Substitutions in a nanobody designed against CutA

Target, the divalent-cation tolerance protein CutA from Pseudomonadota: MAVIAVLTNLPDSETAFNLAREVVHLRLAACANVLAPATSFYRWEGREEQATEVPVLIKSTPECYVRLESAIRKLHPYSLPEIIAWPLEGSPAYLRWVEQECQPEGAAVPKP

Starting nanobody: EVQLVESGGGLVQAGGSLRLSCVASGITDGIYHAAWYRQPPGNERDWVATIINRWPFEADSVKGRFTVSRDNAKNTLYLQMNSLEPEDTATYYCWDIDREIWGQGTLVTVSS

The site comprises a helical stretch of CutA (Pro62 to Arg73), strand residues Ile4 and Ala85 to Pro87, and loop residues Met1, Ala2, Val109 and Pro110. All structures and binding outcomes here are computed predictions, not experimental measurements. Numbering is sequential along each chain, not by an antibody scheme. Each candidate carries substitutions in the nanobody and is compared with the reference, the best design so far, which is initially the starting sequence.

Candidate 1 carries Phe57→Tyr/Ile97→Arg/Asp98→Phe. Phe57 in CDR2 lies against target Ile4, Pro62 and Pro87. In CDR3, Ile97 touches target Tyr65, Val66 and Glu69, and Asp98 sits near the like-charged Glu69. The combination is predicted to weaken binding greatly, and no reliable pose emerges. Adding polarity at two largely hydrophobic contacts may be responsible, but the effects cannot be separated.

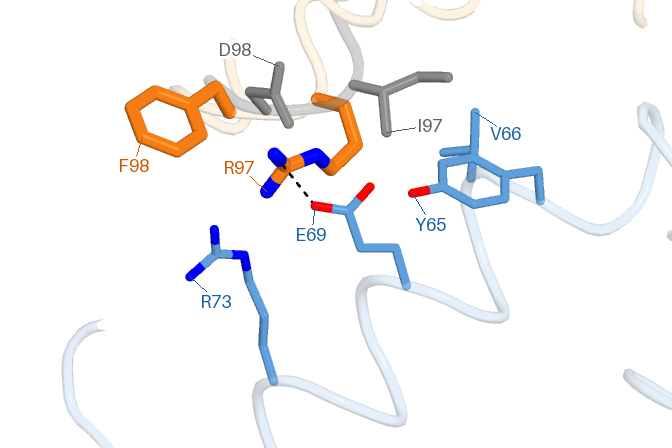
Ile97→Arg and Asp98→Phe with target Tyr65, Val66, Glu69 and Arg73; old side chains are gray, new ones orange and target residues blue. Throughout, dashed lines are the polar contacts of just the one model drawn; the text goes by what most predictions agree on, which may be fewer bonds.

Candidate 2 carries Glu100→Trp, replacing a CDR3 residue that hydrogen-bonds to target Ser70. It underperforms badly in silico and has no dependable placement. A bulky, uncharged ring may be a poor substitute for an acid beside this polar part of the helix.

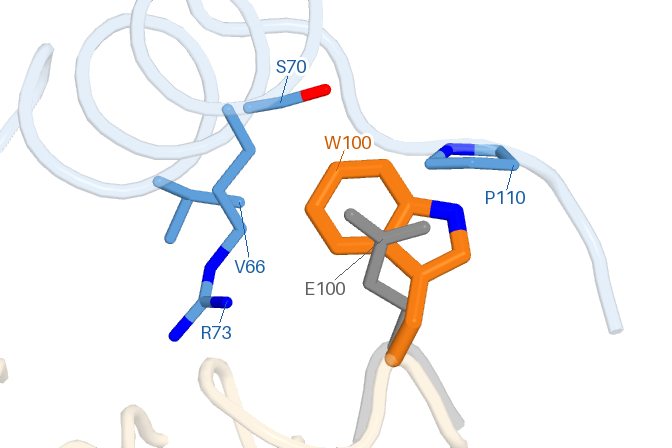
Glu100→Trp with target Val66, Ser70, Arg73 and Pro110.

Candidate 3 carries Asn53→Ser/Trp55→Met in CDR2. Asn53 has no lasting contact, while Trp55 rests on target Pro87. The pair is predicted to strengthen binding and becomes the reference. Met55 extends along target Ala85, Trp86 and Pro87, and nanobody Asp60 gains packing against target Met1. The flexible methionine plausibly follows the strand better than a rigid ring, although Ser53, also out of contact, may contribute.

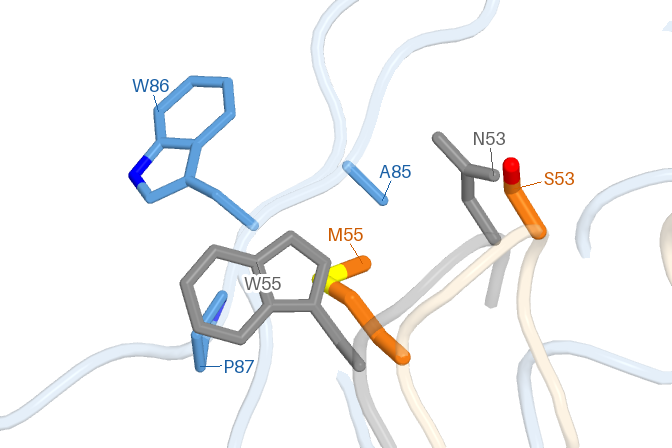
Trp55→Met and Asn53→Ser with target Ala85, Trp86 and Pro87.

Candidate 4 carries Ala35→Phe/Ile97→Tyr/Glu100→Tyr. Ala35 in CDR1 grazes target Val66, Ile97 contacts Val66 and Glu69, and Glu100 bonds to Ser70. It comes out far behind in the prediction, and its position on the target is uncertain. The added aromatic rings may together crowd the helix.

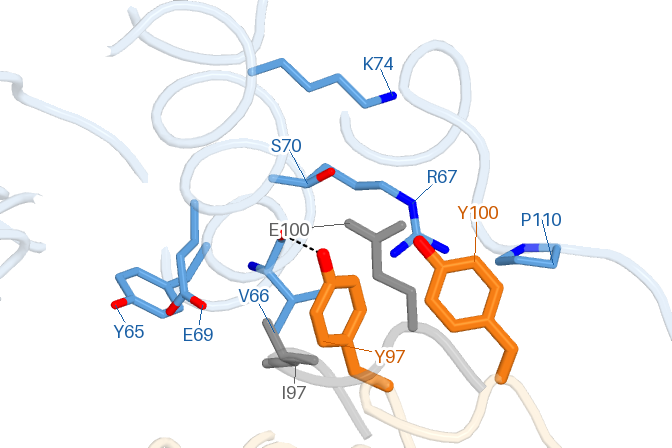
Ile97→Tyr and Glu100→Tyr with target Tyr65, Val66, Arg67, Glu69, Ser70, Lys74 and Pro110.

Candidate 5 carries Arg54→Lys/Ile97→Val. Arg54 in CDR2 makes no stable contact, and Ile97 lies on target Val66 and Glu69. The pair is predicted to diminish binding. Val97 keeps both partners and Lys54 finds none. Nanobody His33 gains packing on target Tyr65, while Asp60 loses its packing on target Met1. The shorter valine may fill the space less well, but the contacts do not settle the cause.

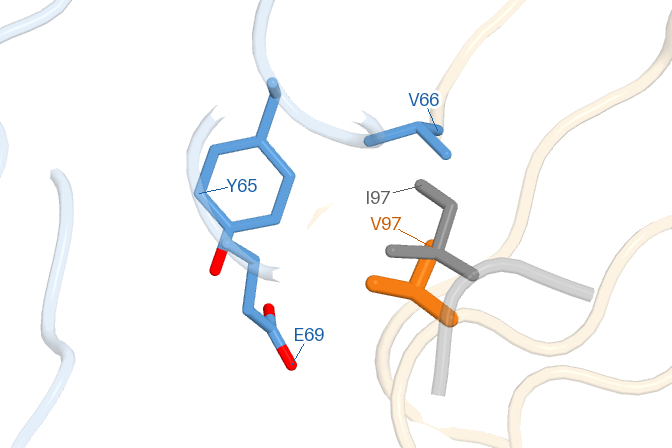
Ile97→Val with target Tyr65, Val66 and Glu69.

Candidate 6 carries Thr50→Tyr/Met55→Leu/Glu100→Leu. Thr50 in CDR2 touches target Pro62 and hydrogen-bonds to its backbone, Met55 covers target Ala85 to Pro87, and Glu100 bonds to Ser70. Predicted binding weakens sharply, with no credible pose. Replacing two hydrogen-bonding side chains at once could explain this, though no substitution is isolated.

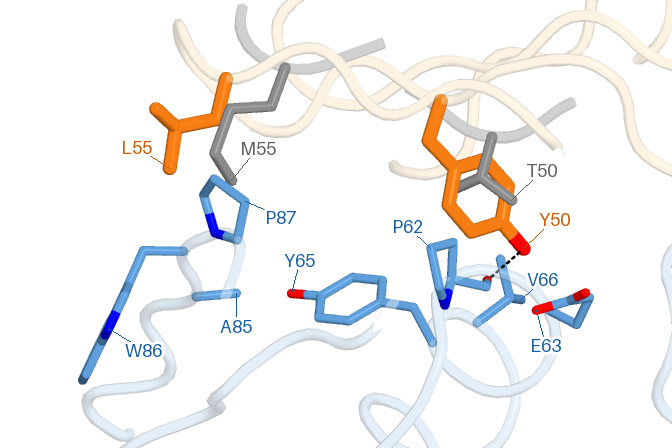
Thr50→Tyr and Met55→Leu with target Pro62, Glu63, Tyr65, Val66, Ala85, Trp86 and Pro87.

Candidate 7 carries His33→Arg, at a CDR1 position that hydrogen-bonds to target Glu69. It underperforms in silico. Arg33 forms a salt bridge with Glu69 and a hydrogen bond to target Tyr65, but approaches the positive target Arg73. The nanobody also loses Asp60 packing on Met1, Ile97 packing on Glu69 and the Glu100 bond to Ser70. Repulsion and these losses apparently outweigh the salt bridge in this sequence context.

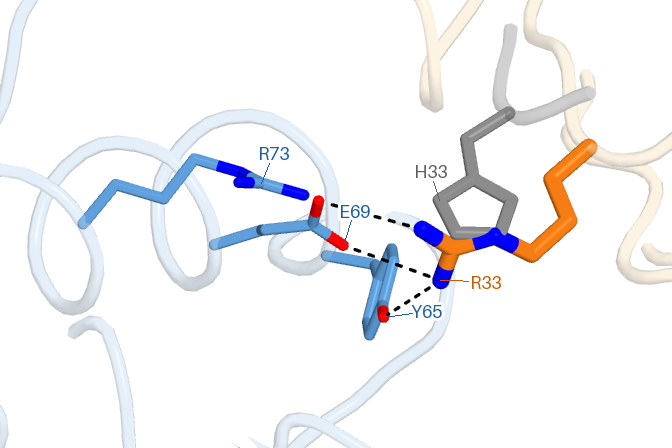
His33→Arg with target Tyr65, Glu69 and Arg73.

Candidate 8 carries Thr50→Tyr/Glu100→Gln, replacing the hydrogen-bond partners of the target's Pro62 backbone and Ser70. It falls far behind in the prediction, and the pose shifts. Tyr50 lies against target Pro62 and Glu63 without the backbone bond, and Gln100 holds no contact. Nanobody Trp47 loses those same two target residues, suggesting that the tyrosine displaces it, and His33 loses its bond to target Glu69.

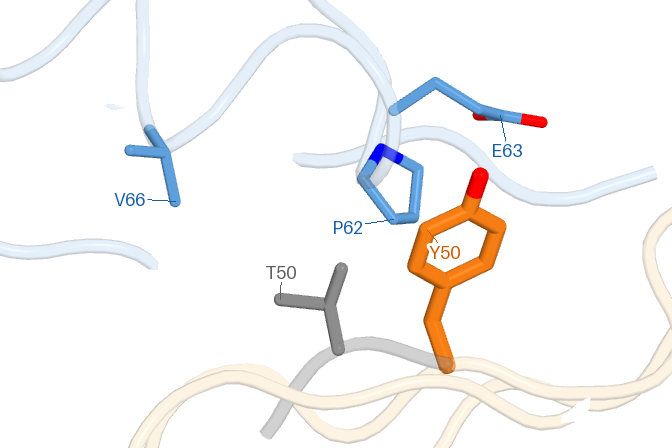
Thr50→Tyr with target Pro62, Glu63 and Val66.

Candidate 9 carries Ile97→Asp, at the contact with target Val66 and Glu69. It is predicted to diminish binding substantially. Asp97 still touches Val66 and gains a salt bridge and a backbone hydrogen bond with target Arg73, but sits close to the negative Glu69. The new bonds probably cannot offset that repulsion and the loss of a hydrophobic side chain.

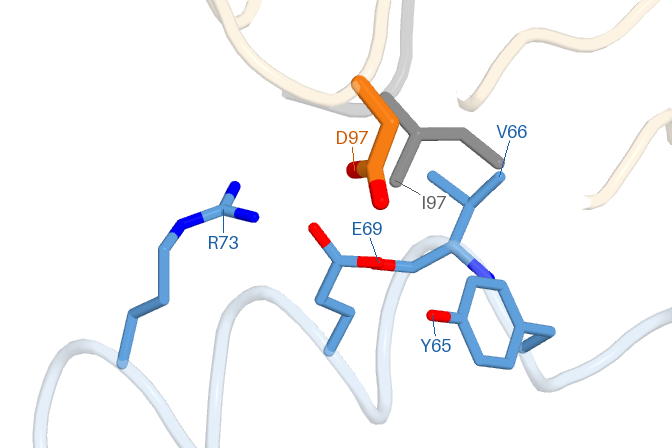
Ile97→Asp with target Tyr65, Val66, Glu69 and Arg73.

Candidate 10 carries Ile52→Leu/Trp95→Arg/Asp98→Gly. Ile52 in CDR2 touches target Tyr65, and Trp95 in CDR3 spans target Val66, Val109 and Pro110. Asp98, though near Glu69, forms a salt bridge with target Arg73 in this reference. The candidate underperforms by a wide margin in silico and yields no trustworthy complex. Placing a charge on the nonpolar patch at position 95 is a plausible cause, but is not tested alone.

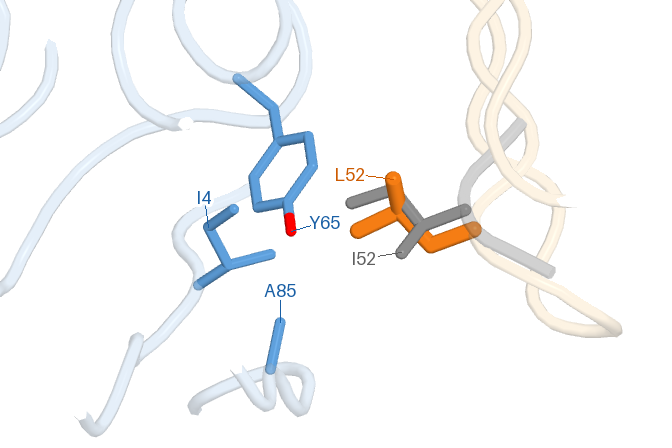
Ile52→Leu with target Ile4, Tyr65 and Ala85.

Candidate 11 carries His33→Arg/Asp98→Leu/Ile101→Tyr. His33 bonds to target Glu69, Asp98 lies near Glu69 and pairs with Arg73, and Ile101 in CDR3 has no persistent contact. It comes out ahead in the prediction and becomes the reference. Arg33 packs against target Tyr65 and Glu69 and forms a salt bridge with the latter, while remaining near Arg73. Neither Leu98 nor Tyr101 holds a contact. The Ile97 backbone gains a bond to target Ser70, while Glu100 loses its own and Asp60 loses its packing on target Met1. Since Arg33 alone fell behind, the gain appears to require one or both accompanying substitutions, perhaps because removing Asp98 relieves repulsion from Glu69.

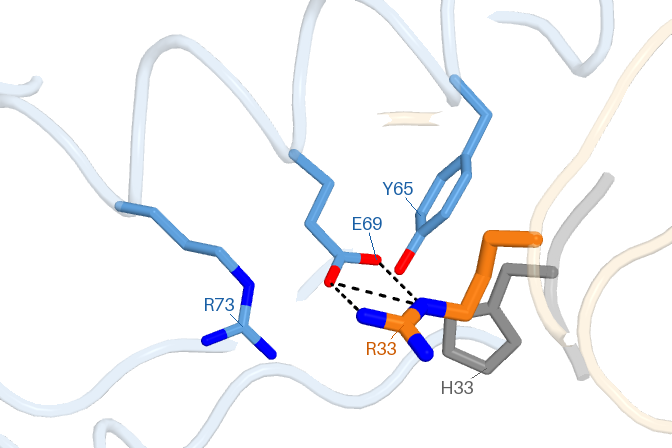
His33→Arg with target Tyr65, Glu69 and Arg73.

Candidate 12 carries Trp95→Val, where the tryptophan now rests on target Val109. It is predicted to weaken binding severely. Val95 makes no steady contact, and the Ile97 backbone bond to target Ser70 disappears. Hydrophobicity alone seems insufficient here, since the side chain must also be large enough to reach the target.

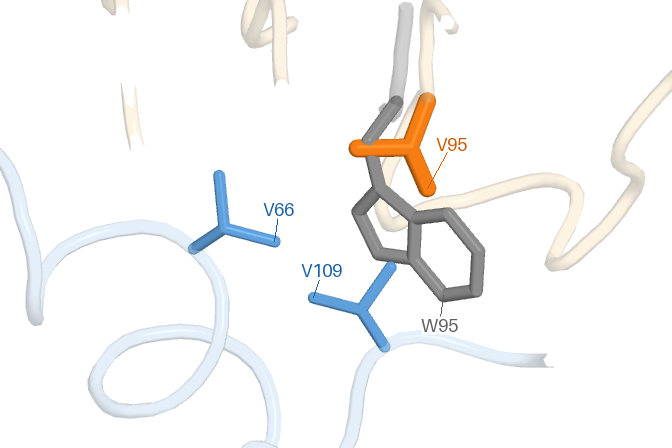
Trp95→Val with target Val66 and Val109.

Candidate 13 carries Phe57→Ile/Asp96→Glu. Phe57 contacts target Ile4 and Pro62, while Asp96 in CDR3 only brushes Val66. It comes out behind in the prediction. Ile57 retains only Pro62, and Glu96 remains marginal. In the framework, Tyr37 gains a bond to the target Glu63 backbone and Trp102 loses target Val109. The shorter reach at position 57 may contribute to the decline.

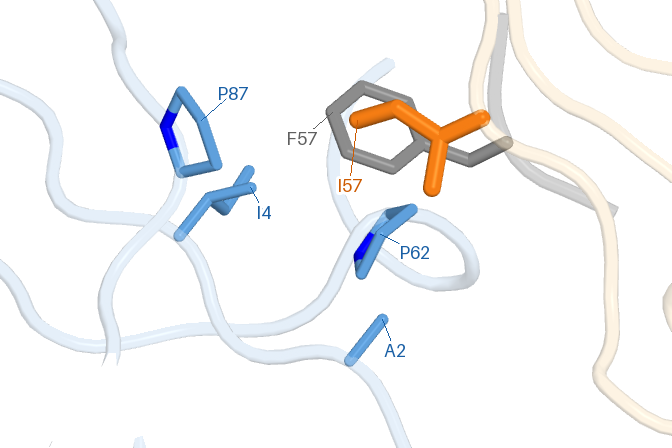
Phe57→Ile with target Ala2, Ile4, Pro62 and Pro87.

Candidate 14 carries Ala34→Met/Ile52→Thr. Ala34 in CDR1 scarcely meets target Val66, and Ile52 lies against Tyr65. The pair greatly underperforms in silico, with no convincing pose. Threonine may cover the tyrosine ring poorly, or methionine may disturb the nanobody's own packing.

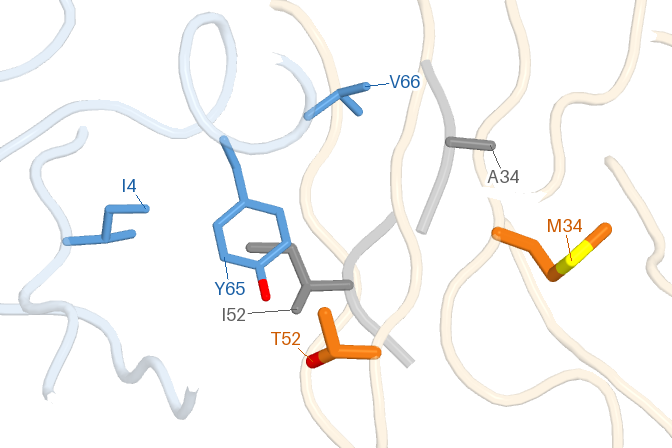
Ile52→Thr and Ala34→Met with target Ile4, Tyr65 and Val66.

Candidate 15 carries Tyr32→Glu, at a CDR1 position without a stable target contact. It is predicted to boost binding and becomes the reference. Glu32 also stays out of contact, but nearby nanobody Asp29 gains a salt bridge with target Arg73. The effect is probably indirect, through a change in the loop's shape or local charge.

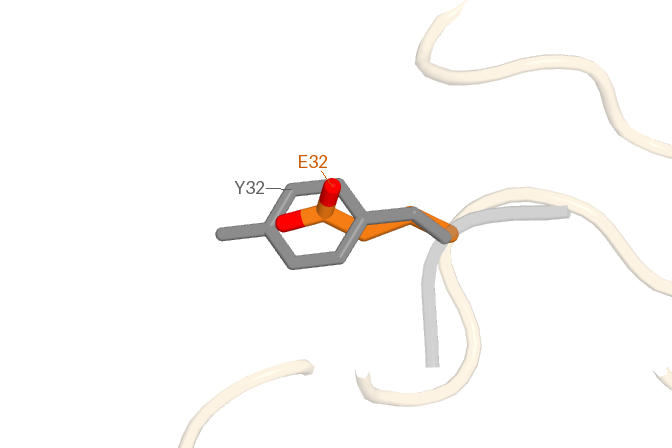
Tyr32→Glu, with no target residue close enough to be drawn.

Candidate 16 carries Ile97→Glu. Ile97 now touches target Val66, Glu69 and Arg73, and its backbone bonds to Ser70. The candidate finishes far behind in the prediction. Glu97 instead forms a salt bridge with target Arg67, while the nanobody loses the Asp29 bridge to Arg73, Arg33 packing on Tyr65 and Thr50 packing on Pro62. As with aspartate, an acid seems ill suited to the surface between Val66 and Glu69.

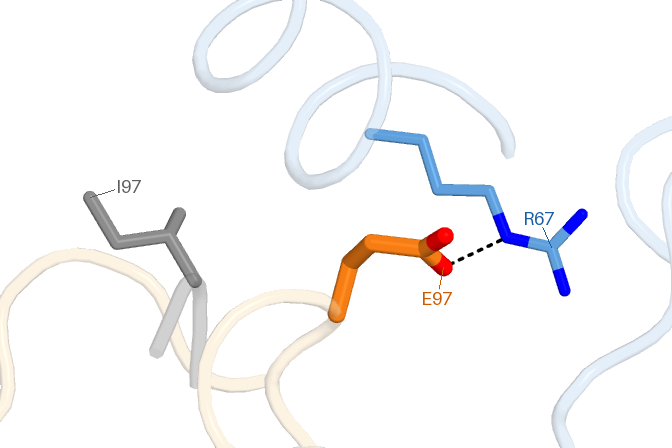
Ile97→Glu with target Arg67, the old binder laid onto the new pose.

Candidate 17 carries Phe57→Trp/Ile97→Leu. Phe57 contacts target Ala2, Ile4 and Pro62, and Ile97 contacts Val66, Glu69, Ser70 and Arg73. The pair is predicted to weaken binding. Trp57 keeps those partners and adds target Pro87, whereas Leu97 loses only Arg73. Leucine's different branching may fit the helix less well, but the contacts do not clearly explain the result.

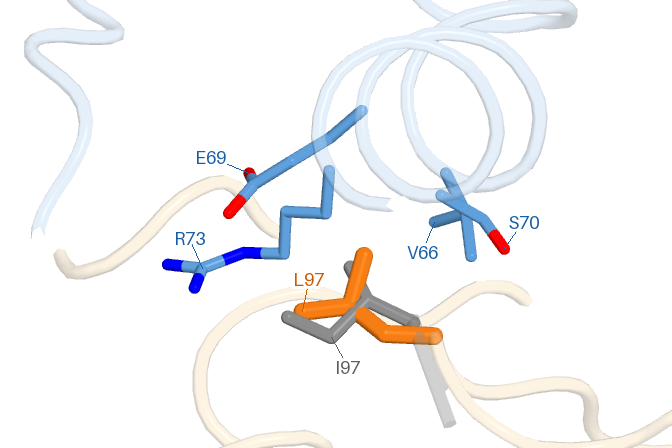
Ile97→Leu with target Val66, Glu69, Ser70 and Arg73.

Candidate 18 carries Ile52→Phe/Met55→Trp. Ile52 touches target Tyr65, and Met55 lies along Trp86 and Pro87. It underperforms heavily in silico and cannot be placed reliably. Trp55 was compatible with a defined pose in the starting design, so Phe52, or crowding between the two rings, is the likelier cause.

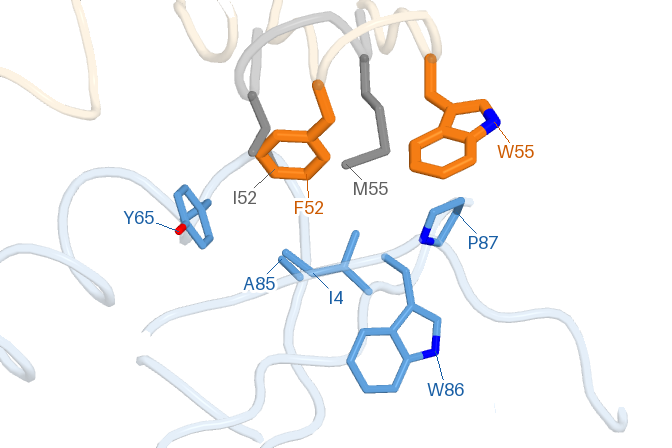
Ile52→Phe and Met55→Trp with target Ile4, Tyr65, Ala85, Trp86 and Pro87.

The best design overall is candidate 15, which carries Tyr32→Glu/His33→Arg/Asn53→Ser/Trp55→Met/Asp98→Leu/Ile101→Tyr. It far outperforms the starting nanobody in silico, and its interface is predicted with confidence.

Final sequence: EVQLVESGGGLVQAGGSLRLSCVASGITDGIERAAWYRQPPGNERDWVATIISRMPFEADSVKGRFTVSRDNAKNTLYLQMNSLEPEDTATYYCWDILREYWGQGTLVTVSS

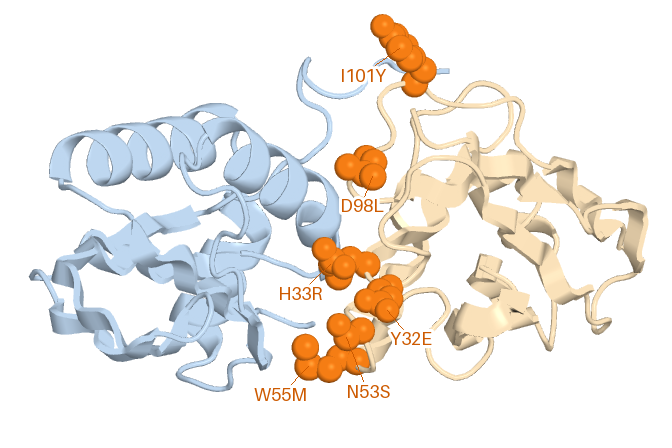
The final complex, with the target pale blue, the binder pale orange and side chains that differ from the start as orange spheres.

For this target, the predictions favor hydrophobic packing bordered by well-placed charges. On the helix, the nanobody's Ile97 and large Trp95 cover target Val66, and Ile52 meets Tyr65. A compact Thr50 bonds to the target Pro62 backbone, flanked by the aromatic Trp47 and Phe57. Flexible Met55 lies along target Trp86 and Pro87, and Trp102 covers Val109 and Pro110. Framework Tyr37 and Asp60 bond to the backbones of target Glu63 and Met1.

The preferred charges are Arg33 opposite target Glu69, favored only together with Leu98 and Tyr101, and Asp29 opposite target Arg73, a pairing that appears with Glu32. The predictions argue against an acid at position 97, a small residue at 95 and tryptophan at 100. Every candidate altering Thr50, Ile52 or Phe57 also falls behind, though always with other substitutions present. A new salt bridge is not expected to help when it costs the surrounding packing.